# Tuning an antibody against a GAF domain

The target, from a Saccharopolyspora GAF domain-containing protein: MTTSRTSPAITRLSELLRRVPRADMAVLGTTAPVAAVLAHTDERARALEAEQLLLGRGPSVEVAASQRAVLADLHEIRTYWTDFARRARELRLHSLLIVPLEPAFPSGALSLYAHRSRAFDEADEDVVRRNLHALARR

The starting antibody Fv: VH: QVQLVQSGAEVKKPGASVKVSCKAFGYDFTDYAIHWVRQAPGQGLEWVGWILPFLGLANYAQKFQGRVTMTRDTSISTAYMELSRLRSDDTAVYYCARGEGDNNALNIWGQGTMVTVSS VL: DIQMTQSPSSVSASVGDRVTIACRASESIKSKLNWYQQRPGKAPQLLIYAANKLQSGVPSRFSGSGSGTDFTLTINSLQPEDFATYYCQQSMGFLVTFGGGTKLEIK

The predicted pose of the binder on its target:
Amino acid sequence: MTTSRTSPAITRLSELLRRVPRADMAVLGTTAPVAAVLAHTDERARALEAEQLLLGRGPSVEVAASQRAVLADLHEIRTYWTDFARRARELRLHSLLIVPLEPAFPSGALSLYAHRSRAFDEADEDVVRRNLHALARR
Amino acid sequence: QVQLVQSGAEVKKPGASVKVSCKAFGYDFTDYAIHWVRQAPGQGLEWVGWILPFLGLANYAQKFQGRVTMTRDTSISTAYMELSRLRSDDTAVYYCARGEGDNNALNIWGQGTMVTVSS
Amino acid sequence: DIQMTQSPSSVSASVGDRVTIACRASESIKSKLNWYQQRPGKAPQLLIYAANKLQSGVPSRFSGSGSGTDFTLTINSLQPEDFATYYCQQSMGFLVTFGGGTKLEIK
């Protein structure tokens, strides 16, 4: 049990991350009503999310808008979001799994990143989806 | 040569649907977004939406939400735009264009497809 | 949505003239602005991207400037082939929007 001022959202995000062992880090963000990073497990993931929100472009912004998940390696999507891809490569992040949040966070997305290529599959997406309700309770 | 070739002109009645195709040549189709832009006679350019061919994900201008669907077939390097419940003010030339990077610079354009909606 | 306002809507000019076309965004788009030329009956063609960078093959008489909300396209020493409609387009927002266009006509 932590005795610190750790927010419940960070705690729940850390618990979700443990259920996806091939993920190295996670971040929770929203584009509305005000763009914000809501929780993160690693400063690198926070920075990557914050930059997307600032620019209004990137795979997490896309997921929040389209309400469809993205499961990809960085090289497969780099030409869609060149600023994002360059930054992710600098952070040595090569795989991503990003899912929309319904209905807990308006225009929200949960992003998981990994250092390894091809780290995620559809089973990981299923695990994340089964656990989204825990994030909604805060 | 990098180019986008669109399907031919269409004449439709109000209430019908139209599906326009856009075939890519000379580059890896899945590497770049395909945008759809229309232009009514004598009017300016209006963005309809885009599709990310590798992911199959599309986003639409608010005006077209619920009436437009963008799809693709990566095996033949072809993007599609379908617009339903057509009205006379949907009469326009519809262009596909390749978007590049975070600037969304539309540097390759198809020749355009005239869609005429008349009763 | 980020609204783009072009001015003027039309301009008459002579060969050899210097013409400036303005584009204003409803909120800051930094340098995320592209310019297009459209000749009658043809698809648009990219002239300038990222506010001030010339697309390959575009004559140096075309230039772009500005950042934030206010942008200009300048054509120095206007040529006969430059009589066309010009559009700005923002690429900052999630959704793309175009300006209303500026028609450049021969005087």

The site combines hydrophobic target residues (L55, V61, V70, I77, Y80, W81) with charged ones (R57, E62, R68, E76, D83). Antibody residues are always marked heavy or light, unmarked residues belong to the target, and numbering runs sequentially along each chain. All structures and outcomes are computed predictions, untested by experiment. Each trial modifies the reference, the best design so far.

## Trial 1

Light K30 grazes L54 and L55, while light F94 rests against V61, E62 and A65. What does light K30F + F94L do?

The modelled interface improves, and both changes are kept. Light F30 lies against L55, light L94 retains V61, and backbone hydrogen bonds join light L94 to G56 and light G93 to L55. Better hydrophobic cover or backbone pairing could be responsible.

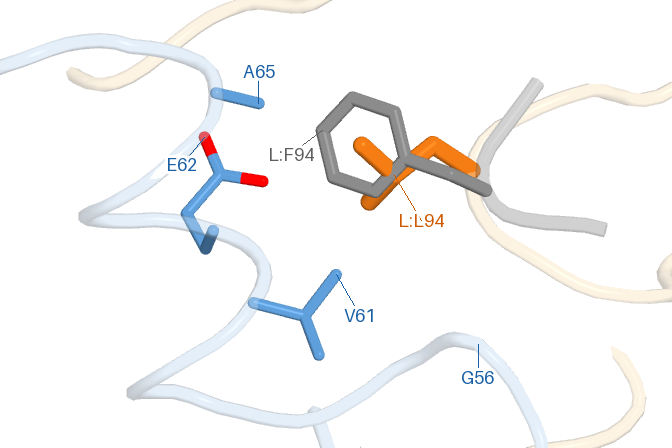
Light F94L, with the old side chain gray, the new one orange, and target G56, V61, E62 and A65 blue. Here and below, any dashes link polar atoms that lie close in one sampled model; the discussion ignores those that don't recur across predictions.

## Trial 2

Heavy D31 and light G93 hydrogen-bond through their backbones to T79 and L55 respectively; heavy N103 has no lasting contact. How does heavy D31Y + heavy N103D + light G93Y fare?

It comes out behind in the prediction and is dropped. Heavy Y31 keeps its bond, but light Y93 loses the one to L55, perhaps because that pairing needs glycine's flexibility.

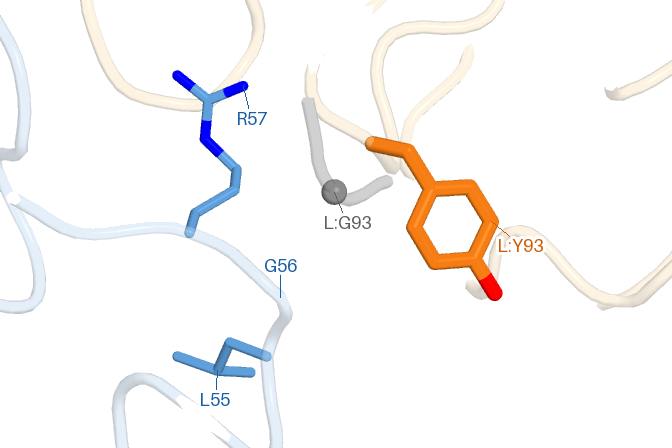
Light G93Y beside target L55, G56 and R57.

## Trial 3

Heavy F54 contacts E76 and Y80, heavy L55 sits among V70, I77, Y80 and W81, and heavy N104 skims R57. What follows from heavy F54K + L55F + N104D?

Predicted affinity rises, and all three changes enter the reference. Heavy K54 keeps the old contacts, heavy F55 also reaches A72, and heavy D104 forms a salt bridge with R57. Fuller packing and charge pairing are plausible contributors, though neither is isolated.

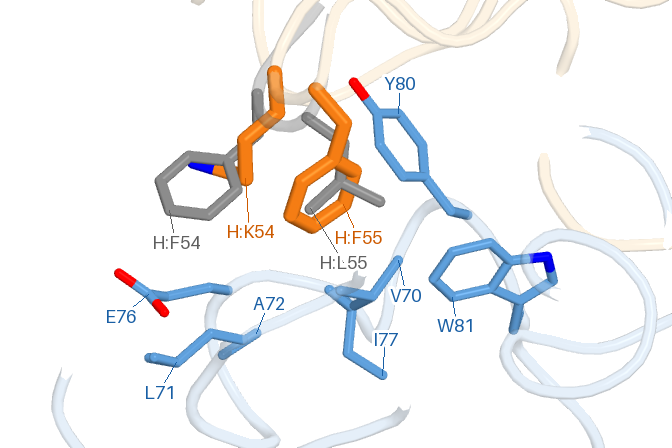
Heavy F54K + L55F among target V70, A72, E76, I77, Y80 and W81.

## Trial 4

Heavy L52, in CDR-H2, touches E62, Y80 and W81. What is the effect of heavy L52K?

The change is computed to be favorable and is carried forward. Lysine forms a salt bridge with E62 and still leans on Y80, although heavy N59 loses its hydrogen bond to E62. A charged tip on a hydrocarbon stem probably suits this spot between an acid and a ring.

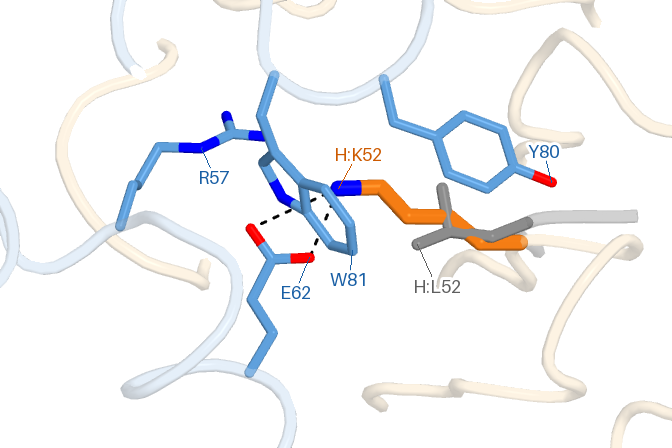
Heavy L52K with target R57, E62, Y80 and W81.

## Trial 5

Heavy K54 lies along E76 and Y80, whereas heavy E100 has no stable target partner. What happens with heavy K54F + E100Q?

Predicted affinity falls sharply, so the reference stands. Heavy F54 makes the same contacts and heavy Q100 gains none, leaving the drop largely unexplained. Losing a positive charge near E76 may contribute.

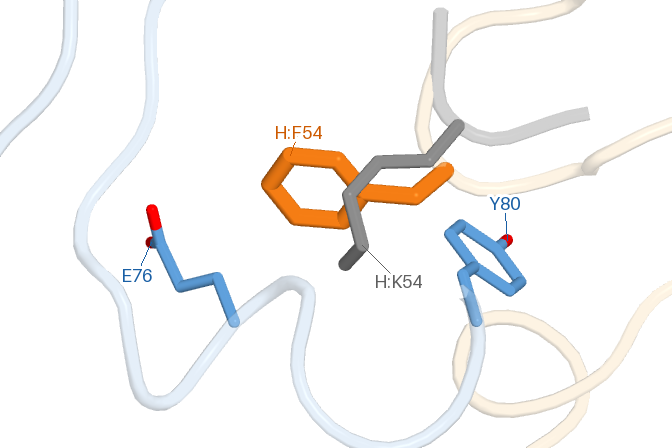
Heavy K54F beside target E76 and Y80.

## Trial 6

Heavy D102, in CDR-H3, contacts W81 and hydrogen-bonds to the backbone of T82 and D83. Heavy K54 meets E76 and Y80, and light G93 pairs with L55. What about heavy K54R + heavy D102G + light G93Y?

The variant comes out far behind in the prediction and is discarded. It cannot be placed reliably on the target, so its contacts are unknown. Removing the aspartate's hydrogen bonds is one possible cause.

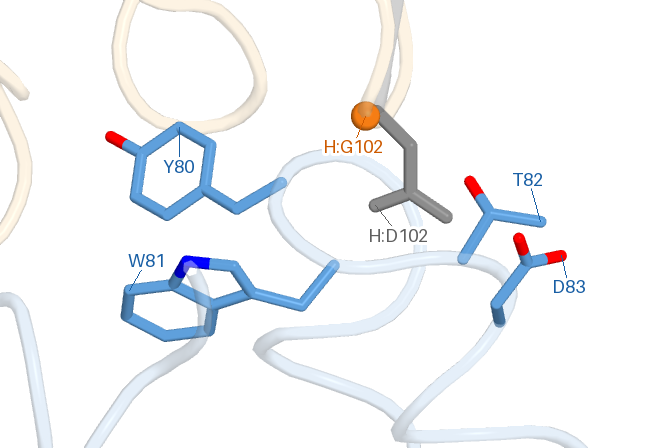
Heavy D102G, overlaid on the reference pose, with target W81, T82 and D83.

## Trial 7

Light S91, in CDR-L3, hydrogen-bonds to R57 through its backbone. Does light S91G matter?

Predicted affinity is essentially unchanged, and the reference keeps serine. Glycine makes the same bond, suggesting that the side chain contributes little.

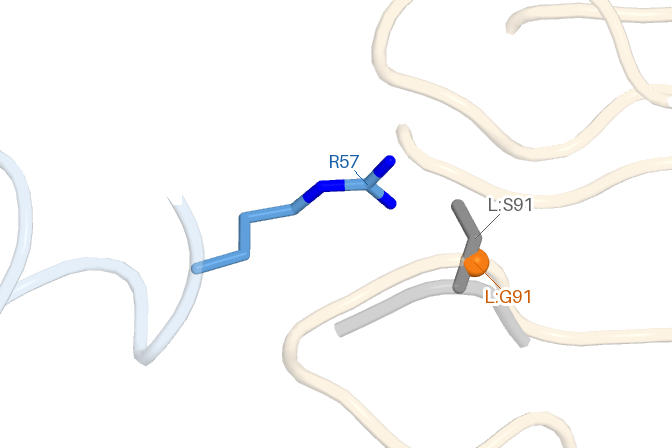
Light S91G next to target R57.

## Trial 8

Heavy Y32 brushes T79 and Y80, and heavy K52 pairs with E62. Where does heavy Y32W + K52F lead?

The modelled interface deteriorates greatly, and neither change is kept. Heavy W32 settles against T79, and heavy F52 against E62, Y80 and W81. The added packing apparently cannot replace the salt bridge.

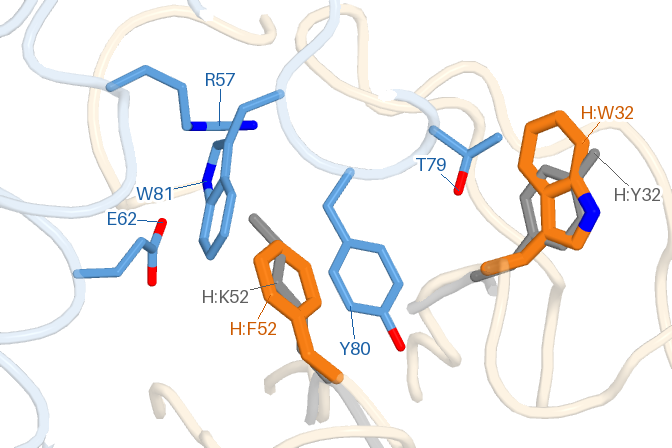
Heavy Y32W + K52F with target E62, T79, Y80 and W81.

## Trial 9

Heavy A33 and heavy P53 only just reach Y80. How does heavy A33L + P53I compare?

It is computed to be strongly unfavorable and is set aside. Heavy L33 now presses on Y80 and heavy I53 makes a backbone hydrogen bond to it, while heavy L57 loses V70. These contacts hardly explain the result; extra bulk or the loss of proline may distort the loops.

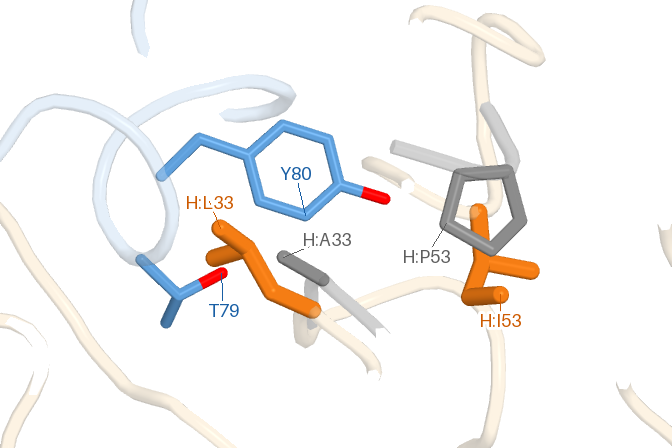
Heavy A33L + P53I near target T79 and Y80.

## Trial 10

Heavy K52 bridges to E62, light G93 bonds to L55, and light I29 has no persistent contact. What does heavy K52I + light I29S + light G93Y bring?

Predicted affinity falls steeply, and the reference stays. Heavy I52 touches Y80 and W81 without the salt bridge, and light Y93 merely grazes L55 and G56. Both lost polar links may matter.

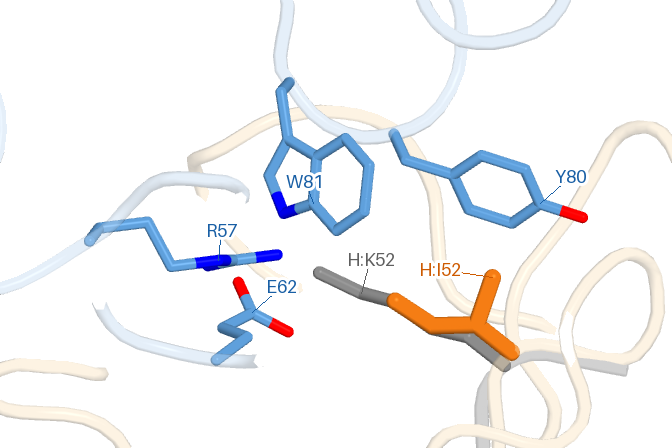
Heavy K52I with target R57, E62, Y80 and W81.

## Trial 11

Heavy K52 and heavy D104 form salt bridges with E62 and R57 respectively. What comes of heavy K52P + D104N?

The pair comes out far behind in the prediction and is dropped. Heavy P52 retains only Y80, and heavy N104 scarcely reaches R57. New bridges from heavy D102 to R57 and light K32 to D83 seem not to compensate.

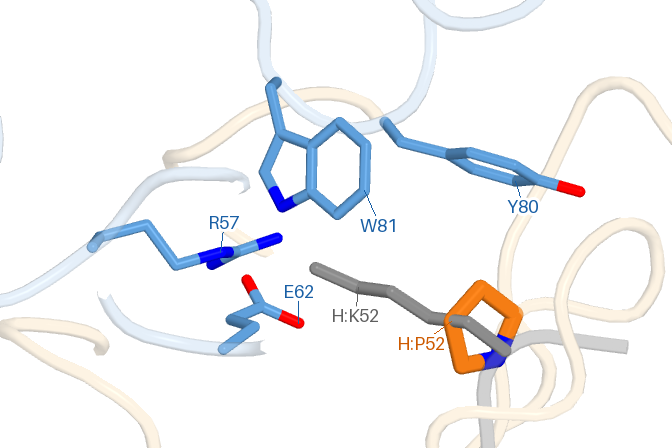
Heavy K52P near target R57, E62, Y80 and W81.

## Trial 12

Heavy Y32 skims T79 and Y80, heavy K52 pairs with E62, and heavy D102 bonds to the T82 and D83 backbone. How does heavy Y32H + K52L + D102L perform?

It is computed to be highly unfavorable and is not kept. No dependable pose emerges, but leucine can supply neither the salt bridge nor the side-chain hydrogen bonds, which may explain the loss.

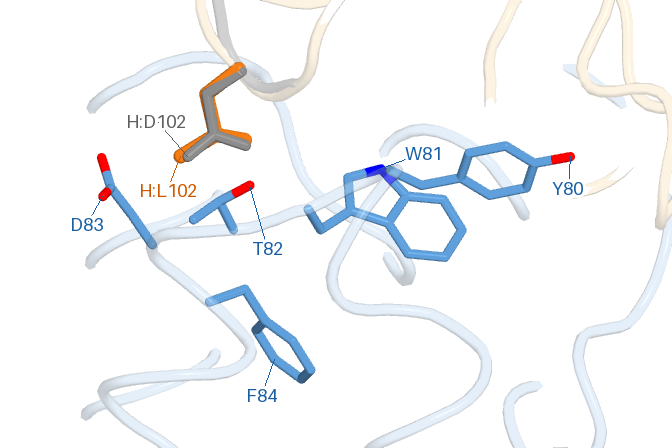
Heavy D102L, overlaid on the reference pose, with target W81, T82, D83 and F84.

## Trial 13

Heavy K52 engages both E62 and Y80. What does heavy K52F do alone?

The modelled interface deteriorates severely, so lysine stays. The ring contacts E62, Y80 and W81, but the salt bridge disappears and heavy L57 loses S66 and V70. This change suffices for a large loss without heavy Y32W. Leucine, isoleucine and proline also appear in designs that trail the lysine reference, so charge is the likely requirement.

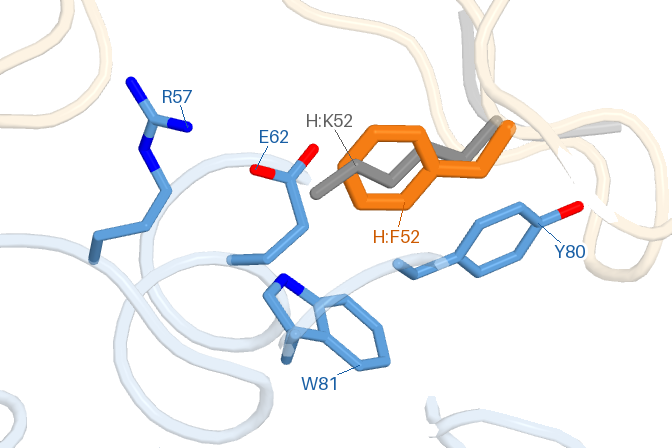
Heavy K52F among target R57, E62, Y80 and W81.

## Trial 14

Heavy A33 lightly touches Y80, while heavy F55 nestles among V70, A72, I77, Y80 and W81. What results from heavy A33Y + F55I?

Predicted affinity falls a long way, and the reference holds. With no trustworthy pose, the cause is uncertain: tyrosine may crowd Y80, or isoleucine may underfill the hydrophobic patch.

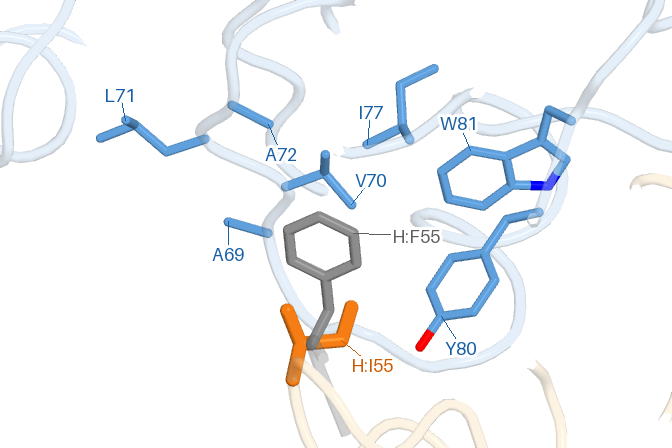
Heavy F55I, overlaid on the reference pose, with target V70, A72, I77, Y80 and W81.

## What this target wants

The best design comes from trial 4 and is far ahead of the start in the prediction. It carries light K30F + F94L and heavy L52K + F54K + L55F + N104D.

Its sequence: VH: QVQLVQSGAEVKKPGASVKVSCKAFGYDFTDYAIHWVRQAPGQGLEWVGWIKPKFGLANYAQKFQGRVTMTRDTSISTAYMELSRLRSDDTAVYYCARGEGDNDALNIWGQGTMVTVSS VL: DIQMTQSPSSVSASVGDRVTIACRASESIFSKLNWYQQRPGKAPQLLIYAANKLQSGVPSRFSGSGSGTDFTLTINSLQPEDFATYYCQQSMGLLVTFGGGTKLEIK

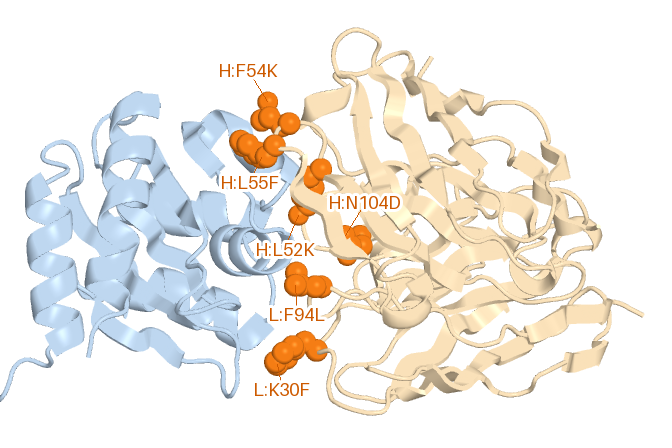
The final complex, with the target pale blue, the antibody pale orange and side chains that differ from the start as orange spheres.

The predictions favor hydrophobic packing bordered by complementary charges. The clearest preference is heavy K52 opposite E62. Support for the others comes from combined changes: aromatic heavy F55 in the patch around V70 and W81, acidic heavy D104 facing R57, basic heavy K54 near E76, and heavy D102 accepting hydrogen bonds from the T82 and D83 backbone. Hydrophobic light F30 and light L94 cover L55 and V61, while small light G93 pairs with the L55 backbone.

The predictions disfavor uncharged replacements for heavy K52. Less certainly, they also disfavor removing heavy D102 or putting bulky side chains in place of heavy A33 or light G93. Extra contacts alone are a poor guide, since several variants gain them while predicted affinity falls.